Designing a minibinder against an FAD/NAD(P)-binding domain-containing protein

How can one small protein satisfy a surface where oily and charged groups lie side by side? That was the problem posed by this site on an FAD/NAD(P)-binding domain-containing protein. Its strands and loops presented methionines among polar side chains and backbone groups, its helices mixed leucine and isoleucine with charged residues, and its N-terminus was acidic.

The target sequence: MDEFKCEVLIIGSGPAGLSAGIFCARVNRDVIILDGKELSALEKLKEIQNWPGEIDIKGKHLLKKFRDHVESYSENVRIIKGDVISLMLGMGVNMISTRTATITADVVIIAIGRGNRKEIIKGEESLLGFGVSYCPLRDHPLYKDKVVYMYGKDEEMLEEALILKESGCIVNVITDVGIEELPEKVNEVKQADIEVIENMEVIEAVANDEGIIQKIICKSTKPGSVENEEITEFELNCLFILSHISSNSIFKKAGIELDDKGNIFVDEEQKTNLNGVYAAGDCTGGLFQVVFATAEGARAGLSACKYLRQLKKE

The starting binder, 69 residues long: MTKFEKKSERHLNSIASDIRVIKKLLEIYKETKSKKNRKQVLDFMLDVVYKLNFNILKFRLQIKNHLKQ

Modelled complex:
Amino acid sequence: MDEFKCEVLIIGSGPAGLSAGIFCARVNRDVIILDGKELSALEKLKEIQNWPGEIDIKGKHLLKKFRDHVESYSENVRIIKGDVISLMLGMGVNMISTRTATITADVVIIAIGRGNRKEIIKGEESLLGFGVSYCPLRDHPLYKDKVVYMYGKDEEMLEEALILKESGCIVNVITDVGIEELPEKVNEVKQADIEVIENMEVIEAVANDEGIIQKIICKSTKPGSVENEEITEFELNCLFILSHISSNSIFKKAGIELDDKGNIFVDEEQKTNLNGVYAAGDCTGGLFQVVFATAEGARAGLSACKYLRQLKKE
Amino acid sequence: MTKFEKKSERHLNSIASDIRVIKKLLEIYKETKSKKNRKQVLDFMLDVVYKLNFNILKFRLQIKNHLKQ
């Protein structure tokens, strides 16, 4: 079944999220941890020297210890893969949608980390809604019989390319890696007569005179290439950017207050402006260290559990 | 059960789930009085409708691929 219900939904599986999960699970709460597809900042670190209790440890190994601890509460904790695509928060009910699931929760803890939401492609933000999109699911009907480029490198992007072609889009896949680095699904994409453009980084989206996307400017990423000689342009109607980037802006749309730097604003108990919604770790703009993210996750978990006791008159 | 039958049931289960969620959201909308909150319910409902459409397209593609065999 693609519908889930829980007492505590934790969005993010980095140190803050896993810590929050431990603290909720150990007091017998029903917990779902939503595990995104992007690696956490901790997983990307080769060595950690500032975690008391470990002299040196690889970030992946430290995160594995956290995950193993959470999984020791397997009767209380379910870990579900997926990125949040839509939310409804603070309405007496919290509902969150991923591509494959809808989750209803009494309490939500936001622990998505720092997120690397920066404009990677020149012109990206100014063309959102005018030929740049992060969501083929929502926007593909606008481009029936139109030329679209799917920019990414994971299996989900390849699946979406096939579906968009079925829906009537003229689909191209463009990726900054070689075809041999793509999932095997790429073979099905090629068999469907979808052009796959390998070793090509999109560096700029260019508007026409009406402020609508006209073309993308690309640079070769092939090893040993001469960059200036490898500039290529493609005309298109839509660029779908499918390097999934968790960002605080999706929570702002759901009514979560952000500070002037785009961080989720929380009080001393990790509470957001919405009742039953907490946030912890780098998404709140703290000190960006594992020990602080872990401590904030623990506090958010404790605050969530206190709220649940009051909500359920325990 | 065949591979096609298992995958078809998964697609239909996803479609049915989306419809159930939309029905729940309509009930929440009926009980929501705030103009701001009613808009948030409708915005979320619309996103679930987009998801439903995408799941229908997945199932359509599955059937068409099977018919080619």

All the structures and binding effects described here were computed by a predictive model, and none was measured at the bench.

The starting binder met the target with two helices. The first lay against target Asp2 and Glu3 and reached Met88 and Met95. The second ran from those methionines, past the target loop spanning Thr98 to Ala101, to the helices bearing Leu137 and Glu166. Each step tested one substitution in the binder against the baseline, meaning the best design up to that point.

Step 1. Leu57→Ala left predicted binding about unchanged. This position on the second helix rested against target Ile163, and alanine still reached it. Binder Lys51 lost its hydrogen bonds to the backbone of target Thr98 and Ala101, at no evident net cost. The bulk of leucine seemed dispensable, but with nothing gained, the baseline stood.

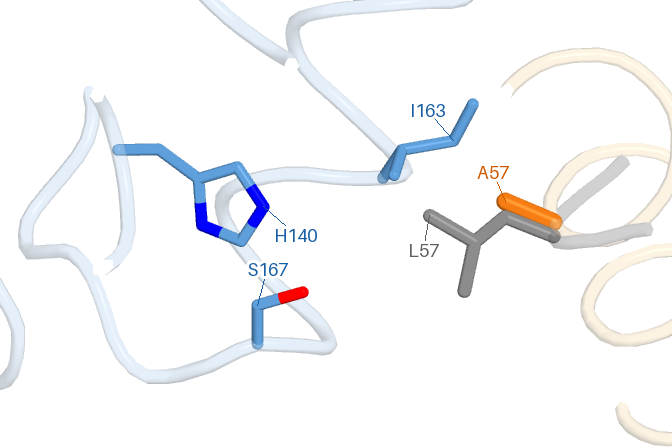
Leu57→Ala, with the old side chain in gray, the new one in orange, and target His140, Ile163 and Ser167 in blue. The close-ups each come from a single predicted structure, whose polar contacts are dashed; some don't hold up in repeat predictions, and the text doesn't count them.

Step 2. Thr32→Asn was neither favored nor disfavored by the calculation. The residue sat in a binder loop and only grazed target Met91, before and after. Exchanging small polar groups at the rim presumably mattered little, and threonine stayed.

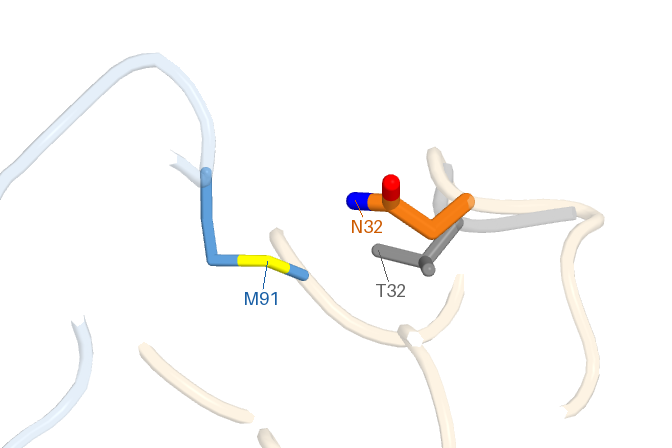
Thr32→Asn beside target Met91.

Step 3. Phe54→Gln reduced predicted binding. From the second helix, the phenyl ring had nestled among target Leu137, His140, Glu160, Ile163 and Leu164, whereas glutamine kept only Leu137 and Ile163. Hydrogen bonds also shifted around the target's N-terminus. A flexible polar amide was probably a poor replacement for a broad ring in this pocket, and it was discarded.

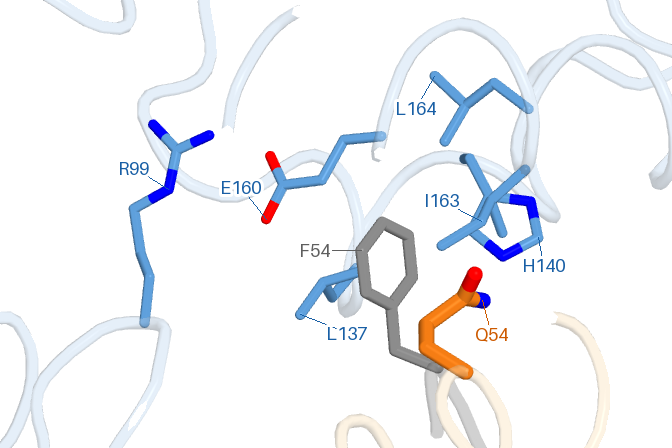
Phe54→Gln among target Leu137, His140, Glu160, Ile163 and Leu164.

Step 4. With Leu61→Arg, predicted binding stayed much the same. Late in the second helix, arginine preserved leucine's contacts with target Leu162 and Glu166 and added salt bridges to Glu166 and Glu188. Meanwhile, binder Lys64 lost its own bridge to target Glu166, so the gains and losses may have cancelled. The baseline kept leucine.

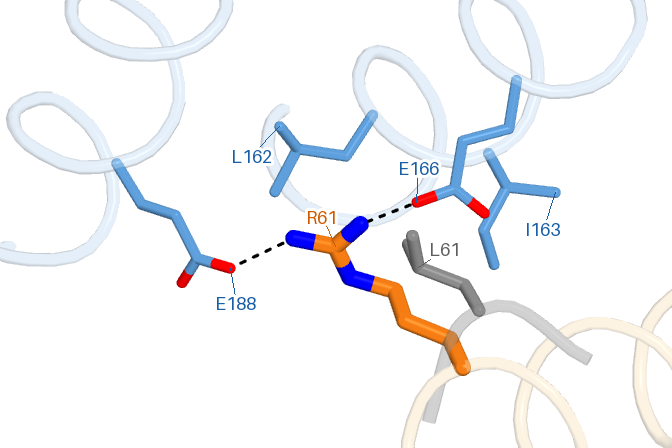
Leu61→Arg with target Leu162, Ile163, Glu166 and Glu188.

Step 5. Ser17→Val came out about level with the baseline by the score. On the first helix, serine had touched target Glu3, and valine reached Asp2 as well, while binder Val21 let go of Glu3. This looked like a redistribution of contact along the acidic N-terminus, and it was not retained.

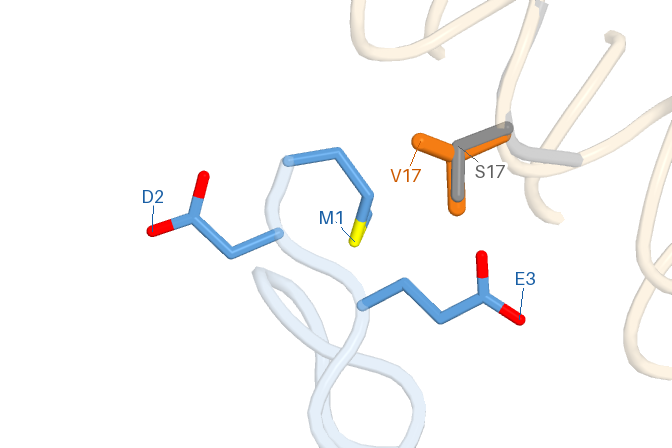
Ser17→Val next to target Met1, Asp2 and Glu3.

Step 6. Tyr50→Ser was predicted to stabilize the complex. Tyrosine, midway along the second helix, had leaned on target Leu137 and Arg138. Serine gave up Leu137 but stayed against Arg138 and hydrogen-bonded to its backbone. Nearby, binder Asp47 reached target Arg138, and binder Lys51 and Asn53 formed hydrogen bonds to target Ser97 and His140, respectively. The smaller side chain may have let this stretch settle into a closer polar fit. This design became the baseline.

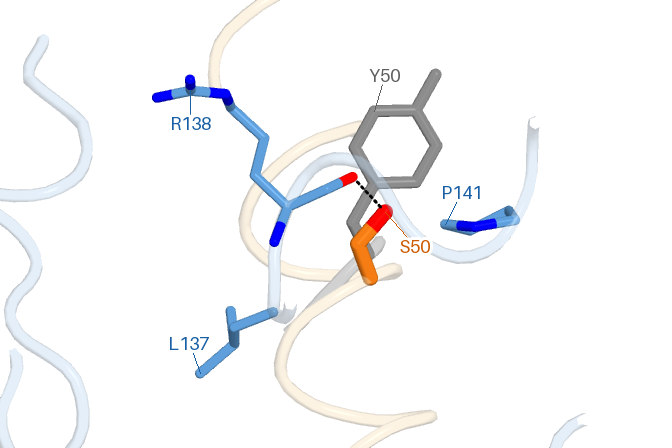
Tyr50→Ser against target Leu137, Arg138 and Pro141.

Step 7. Arg60→Thr was strongly disfavored by the calculation. Arginine had extended from the second helix to form a salt bridge with target Glu166, while threonine found no lasting partner. Far away, binder Ser14 traded target Asp2 for Met1, suggesting a wider shift in the pose. The penalty therefore could not be pinned on the missing bridge alone. Arginine remained.

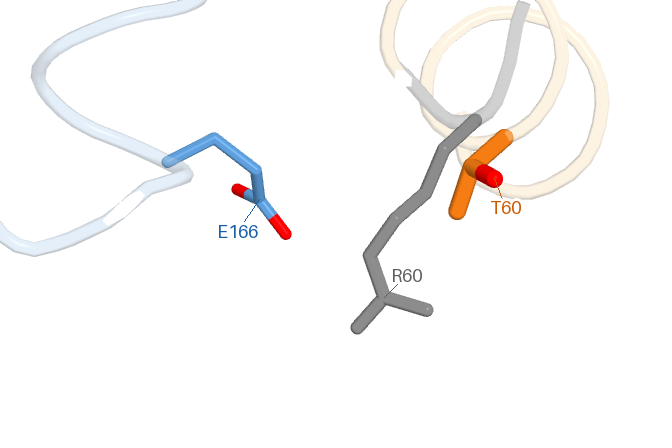
Arg60→Thr and target Glu166.

Step 8. Phe54→Leu was far inferior by the score. Like glutamine, leucine held target Leu137 and Ile163 but lost His140, Glu160 and Leu164. Hydrophobicity alone was apparently insufficient, which pointed to the size and flat shape of the ring. The contacts did not explain why leucine cost so much, and phenylalanine was kept.

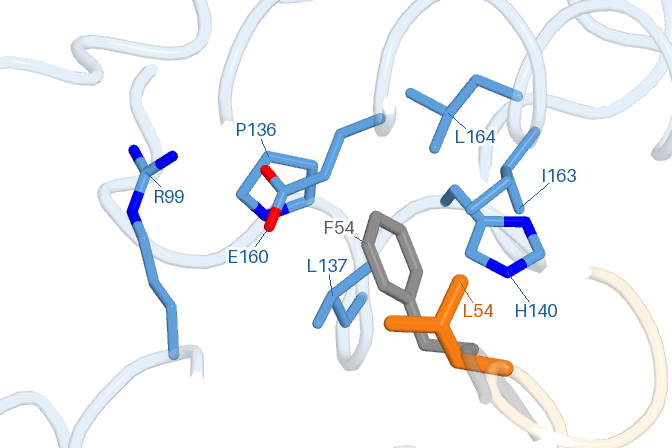
Phe54→Leu with target Pro136, Leu137, His140, Glu160, Ile163 and Leu164.

Step 9. Lys64→Asp sharply reduced predicted binding. Lysine, near the end of the second helix, had paired with target Glu166. Aspartate made no persistent contact, and the first helix's contacts with target Asp2 and Glu3 were disturbed too. A short, negative side chain plausibly suited this acidic neighborhood poorly, and the baseline held.

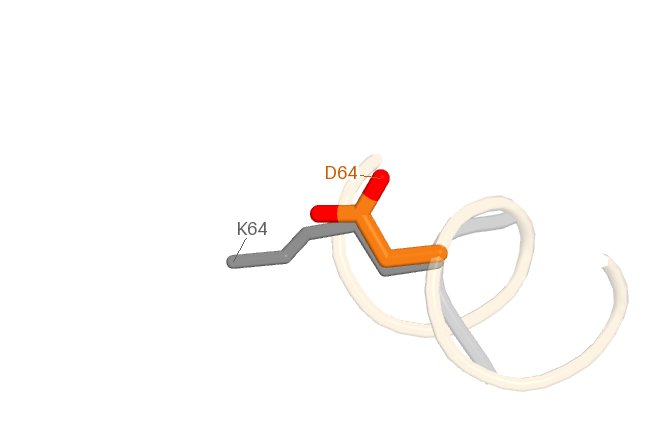
Lys64→Asp, with the old binder overlaid on the new pose and no target residue near enough to draw.

Step 10. Val41→Pro was predicted to destabilize the complex severely. Early in the second helix, valine had sat against target Met88 and Met91, but proline reached only Met88. The hydrogen bond from binder Ser50 to the backbone of target Arg138 also disappeared. Proline lacks the amide hydrogen that a helix relies on, so distortion may have compounded the lost packing. The substitution was dropped.

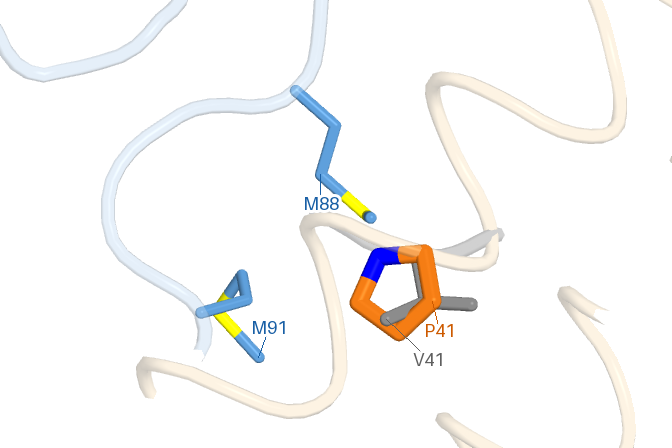
Val41→Pro beside target Met88 and Met91.

Step 11. The calculation heavily disfavored Asp47→Glu. On the second helix, aspartate had hydrogen-bonded to target Ser86. Glutamate still touched that serine but exchanged the bond for a salt bridge to target Arg138, whose backbone lost its hydrogen bond with binder Ser50. An extra methylene seemed enough to upset a closely spaced polar network, despite the new ion pair. Aspartate stayed.

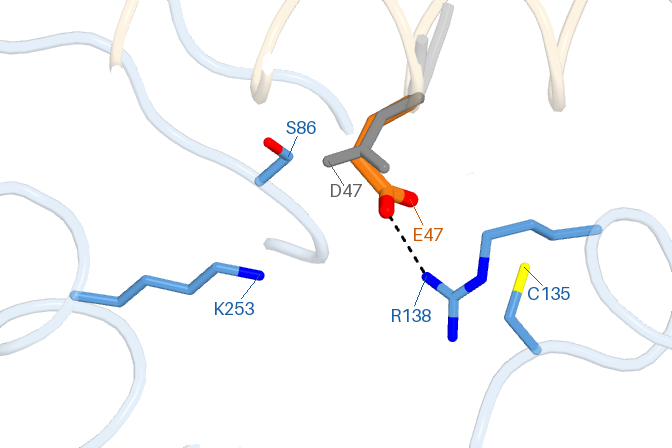
Asp47→Glu among target Ser86, Cys135, Arg138 and Lys253.

Step 12. Lys51→Arg improved predicted binding. Both side chains reached from the second helix to hydrogen-bond with the backbone of target Thr98 and Ala101, and both lay against Arg99 and Leu137. Arginine bonded to target Thr102 in place of Ser97. Elsewhere, binder Ser17 gained a hydrogen bond to target Glu3, and binder Phe44 regained contact with target Ile96. The broad guanidinium group may have matched the oxygens around this loop better than lysine's amine. It joined Ser50 in the baseline.

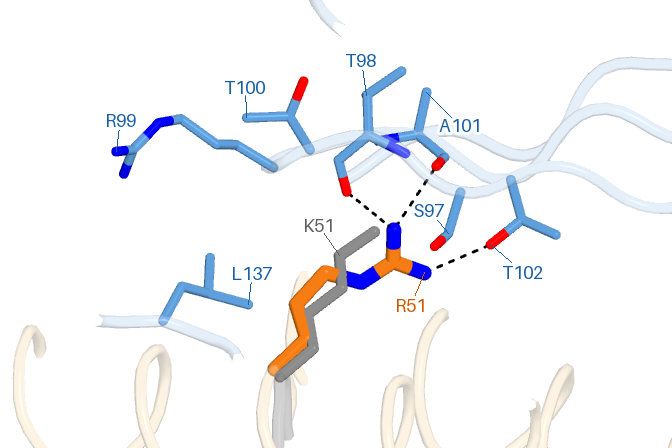
Lys51→Arg with target Ser97 through Thr102 and Leu137.

Step 13. Phe54→Asp was inferior to the new baseline by the score. Aspartate touched target Leu137 and Ile163 but not His140 or Glu160. Binder Ser50 came away from target Arg138, and binder Lys58 ended up near the similarly charged target Arg99. Removing the ring again seemed the likely cause, perhaps with a cost for placing a charge among nonpolar groups. The baseline did not change.

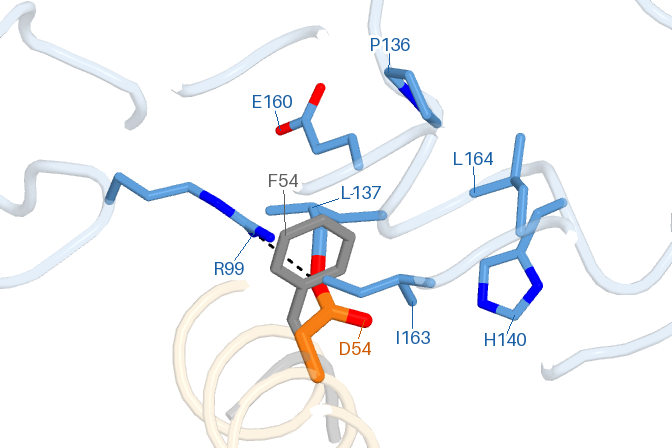
Phe54→Asp with target Arg99, Leu137, His140, Glu160 and Ile163.

Step 14. Phe54→Trp was favored by the calculation. The indole kept the baseline's contacts with target Leu137, His140, Glu160 and Ile163 and extended to Pro136 and Leu164. With no contacts changing elsewhere, the simplest reading was that a larger aromatic surface filled the pocket more fully, consistent with the losses for glutamine, leucine and aspartate. Tryptophan was carried forward with Ser50 and Arg51.

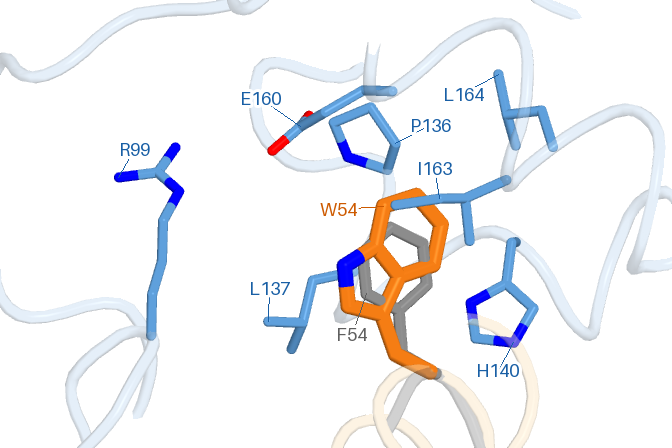
Phe54→Trp among target Pro136, Leu137, His140, Glu160, Ile163 and Leu164.

Step 15. After Arg60→Glu, predicted binding was essentially unchanged. The salt bridge to target Glu166 gave way to a close approach of negative charges, and target His140 now hydrogen-bonded to the backbone of binder Ser50 instead of to binder Asn53. The contacts did not explain why this was tolerated when threonine, on an earlier baseline, was not. The bridge appeared dispensable in this setting at least, though arginine was kept.

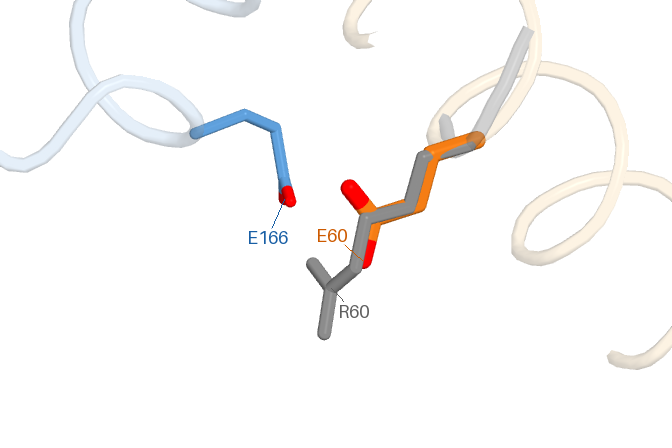
Arg60→Glu and target Glu166.

Step 16. Val41→His was predicted to destabilize the complex. Like proline, histidine kept target Met88 and lost Met91, this time with no other contacts altered. A compact nonpolar side chain probably fitted these methionines better than a larger polar ring, and valine stayed.

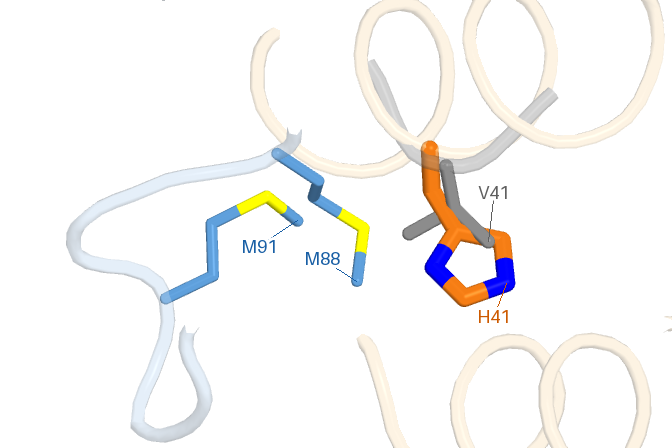
Val41→His beside target Met88 and Met91.

Step 17. Arg10→Leu made no appreciable difference to predicted binding. Neither side chain at this first-helix position engaged the target consistently, which likely explained the indifference to losing a charge. The substitution was not adopted.

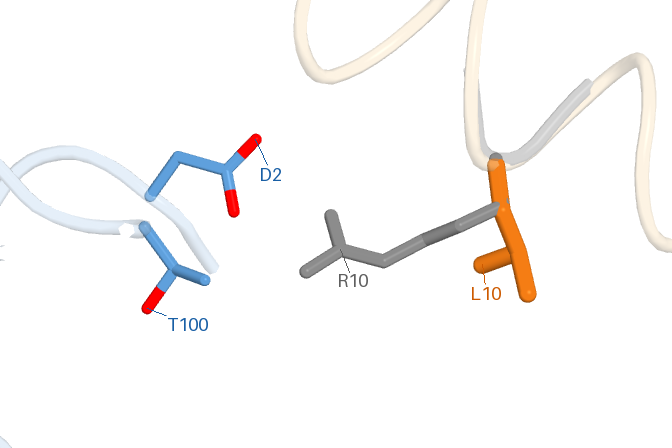
Arg10→Leu with target Asp2 and Thr100.

The best design overall was the one reached in step 14, carrying Tyr50→Ser + Lys51→Arg + Phe54→Trp. It was far superior to the starting binder by the score, and its interface was predicted with confidence.

The final sequence: MTKFEKKSERHLNSIASDIRVIKKLLEIYKETKSKKNRKQVLDFMLDVVSRLNWNILKFRLQIKNHLKQ

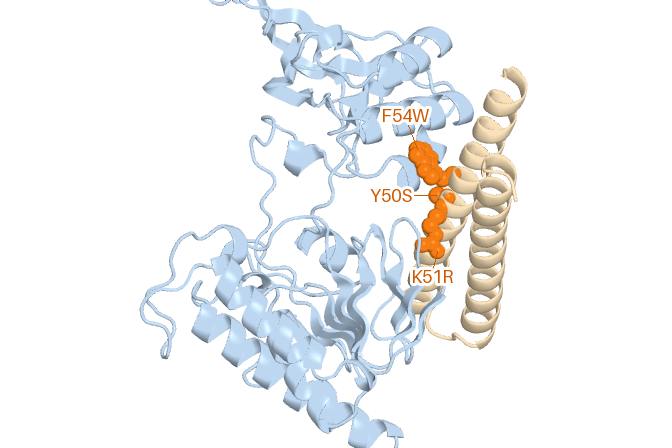
The whole final complex, with the target in pale blue, the binder in pale orange, and the side chains that differ from the start as orange spheres.

So what did this target want from a binder? The predictions favored a close fit along the middle of the second helix. Position 54 did best with a large aromatic ring, in the pocket lined by target Leu137, His140 and Ile163. Position 51 did best with arginine, bonding to the target's loop backbone and Thr102. Short polar side chains were preferred just before them, with serine at 50 meeting the backbone of target Arg138 and aspartate at 47 meeting target Ser86.

On either side, the calculation favored compact valine at 41 against the target's methionines and lysine at 64 opposite target Glu166. Arginine was a reasonable choice at 60, although its charge did not appear essential. Binder Leu25 and Phe44 covered target Met88 and Met95, and binder Arg20 and Lys24 paired with target Glu3, but these positions were never varied, so their importance remained untested. The substitutions tried at binder positions 10, 17, 32, 57 and 61 made little difference.

The predictions argued against smaller, nonaromatic residues at 54, proline or histidine at 41, glutamate at 47, threonine at 60 and aspartate at 64. Adding salt bridges did not in itself improve predicted binding. The computed gains came with filling the pocket at position 54 and with polar side chains whose length and shape seemed to suit their hydrogen-bonding partners.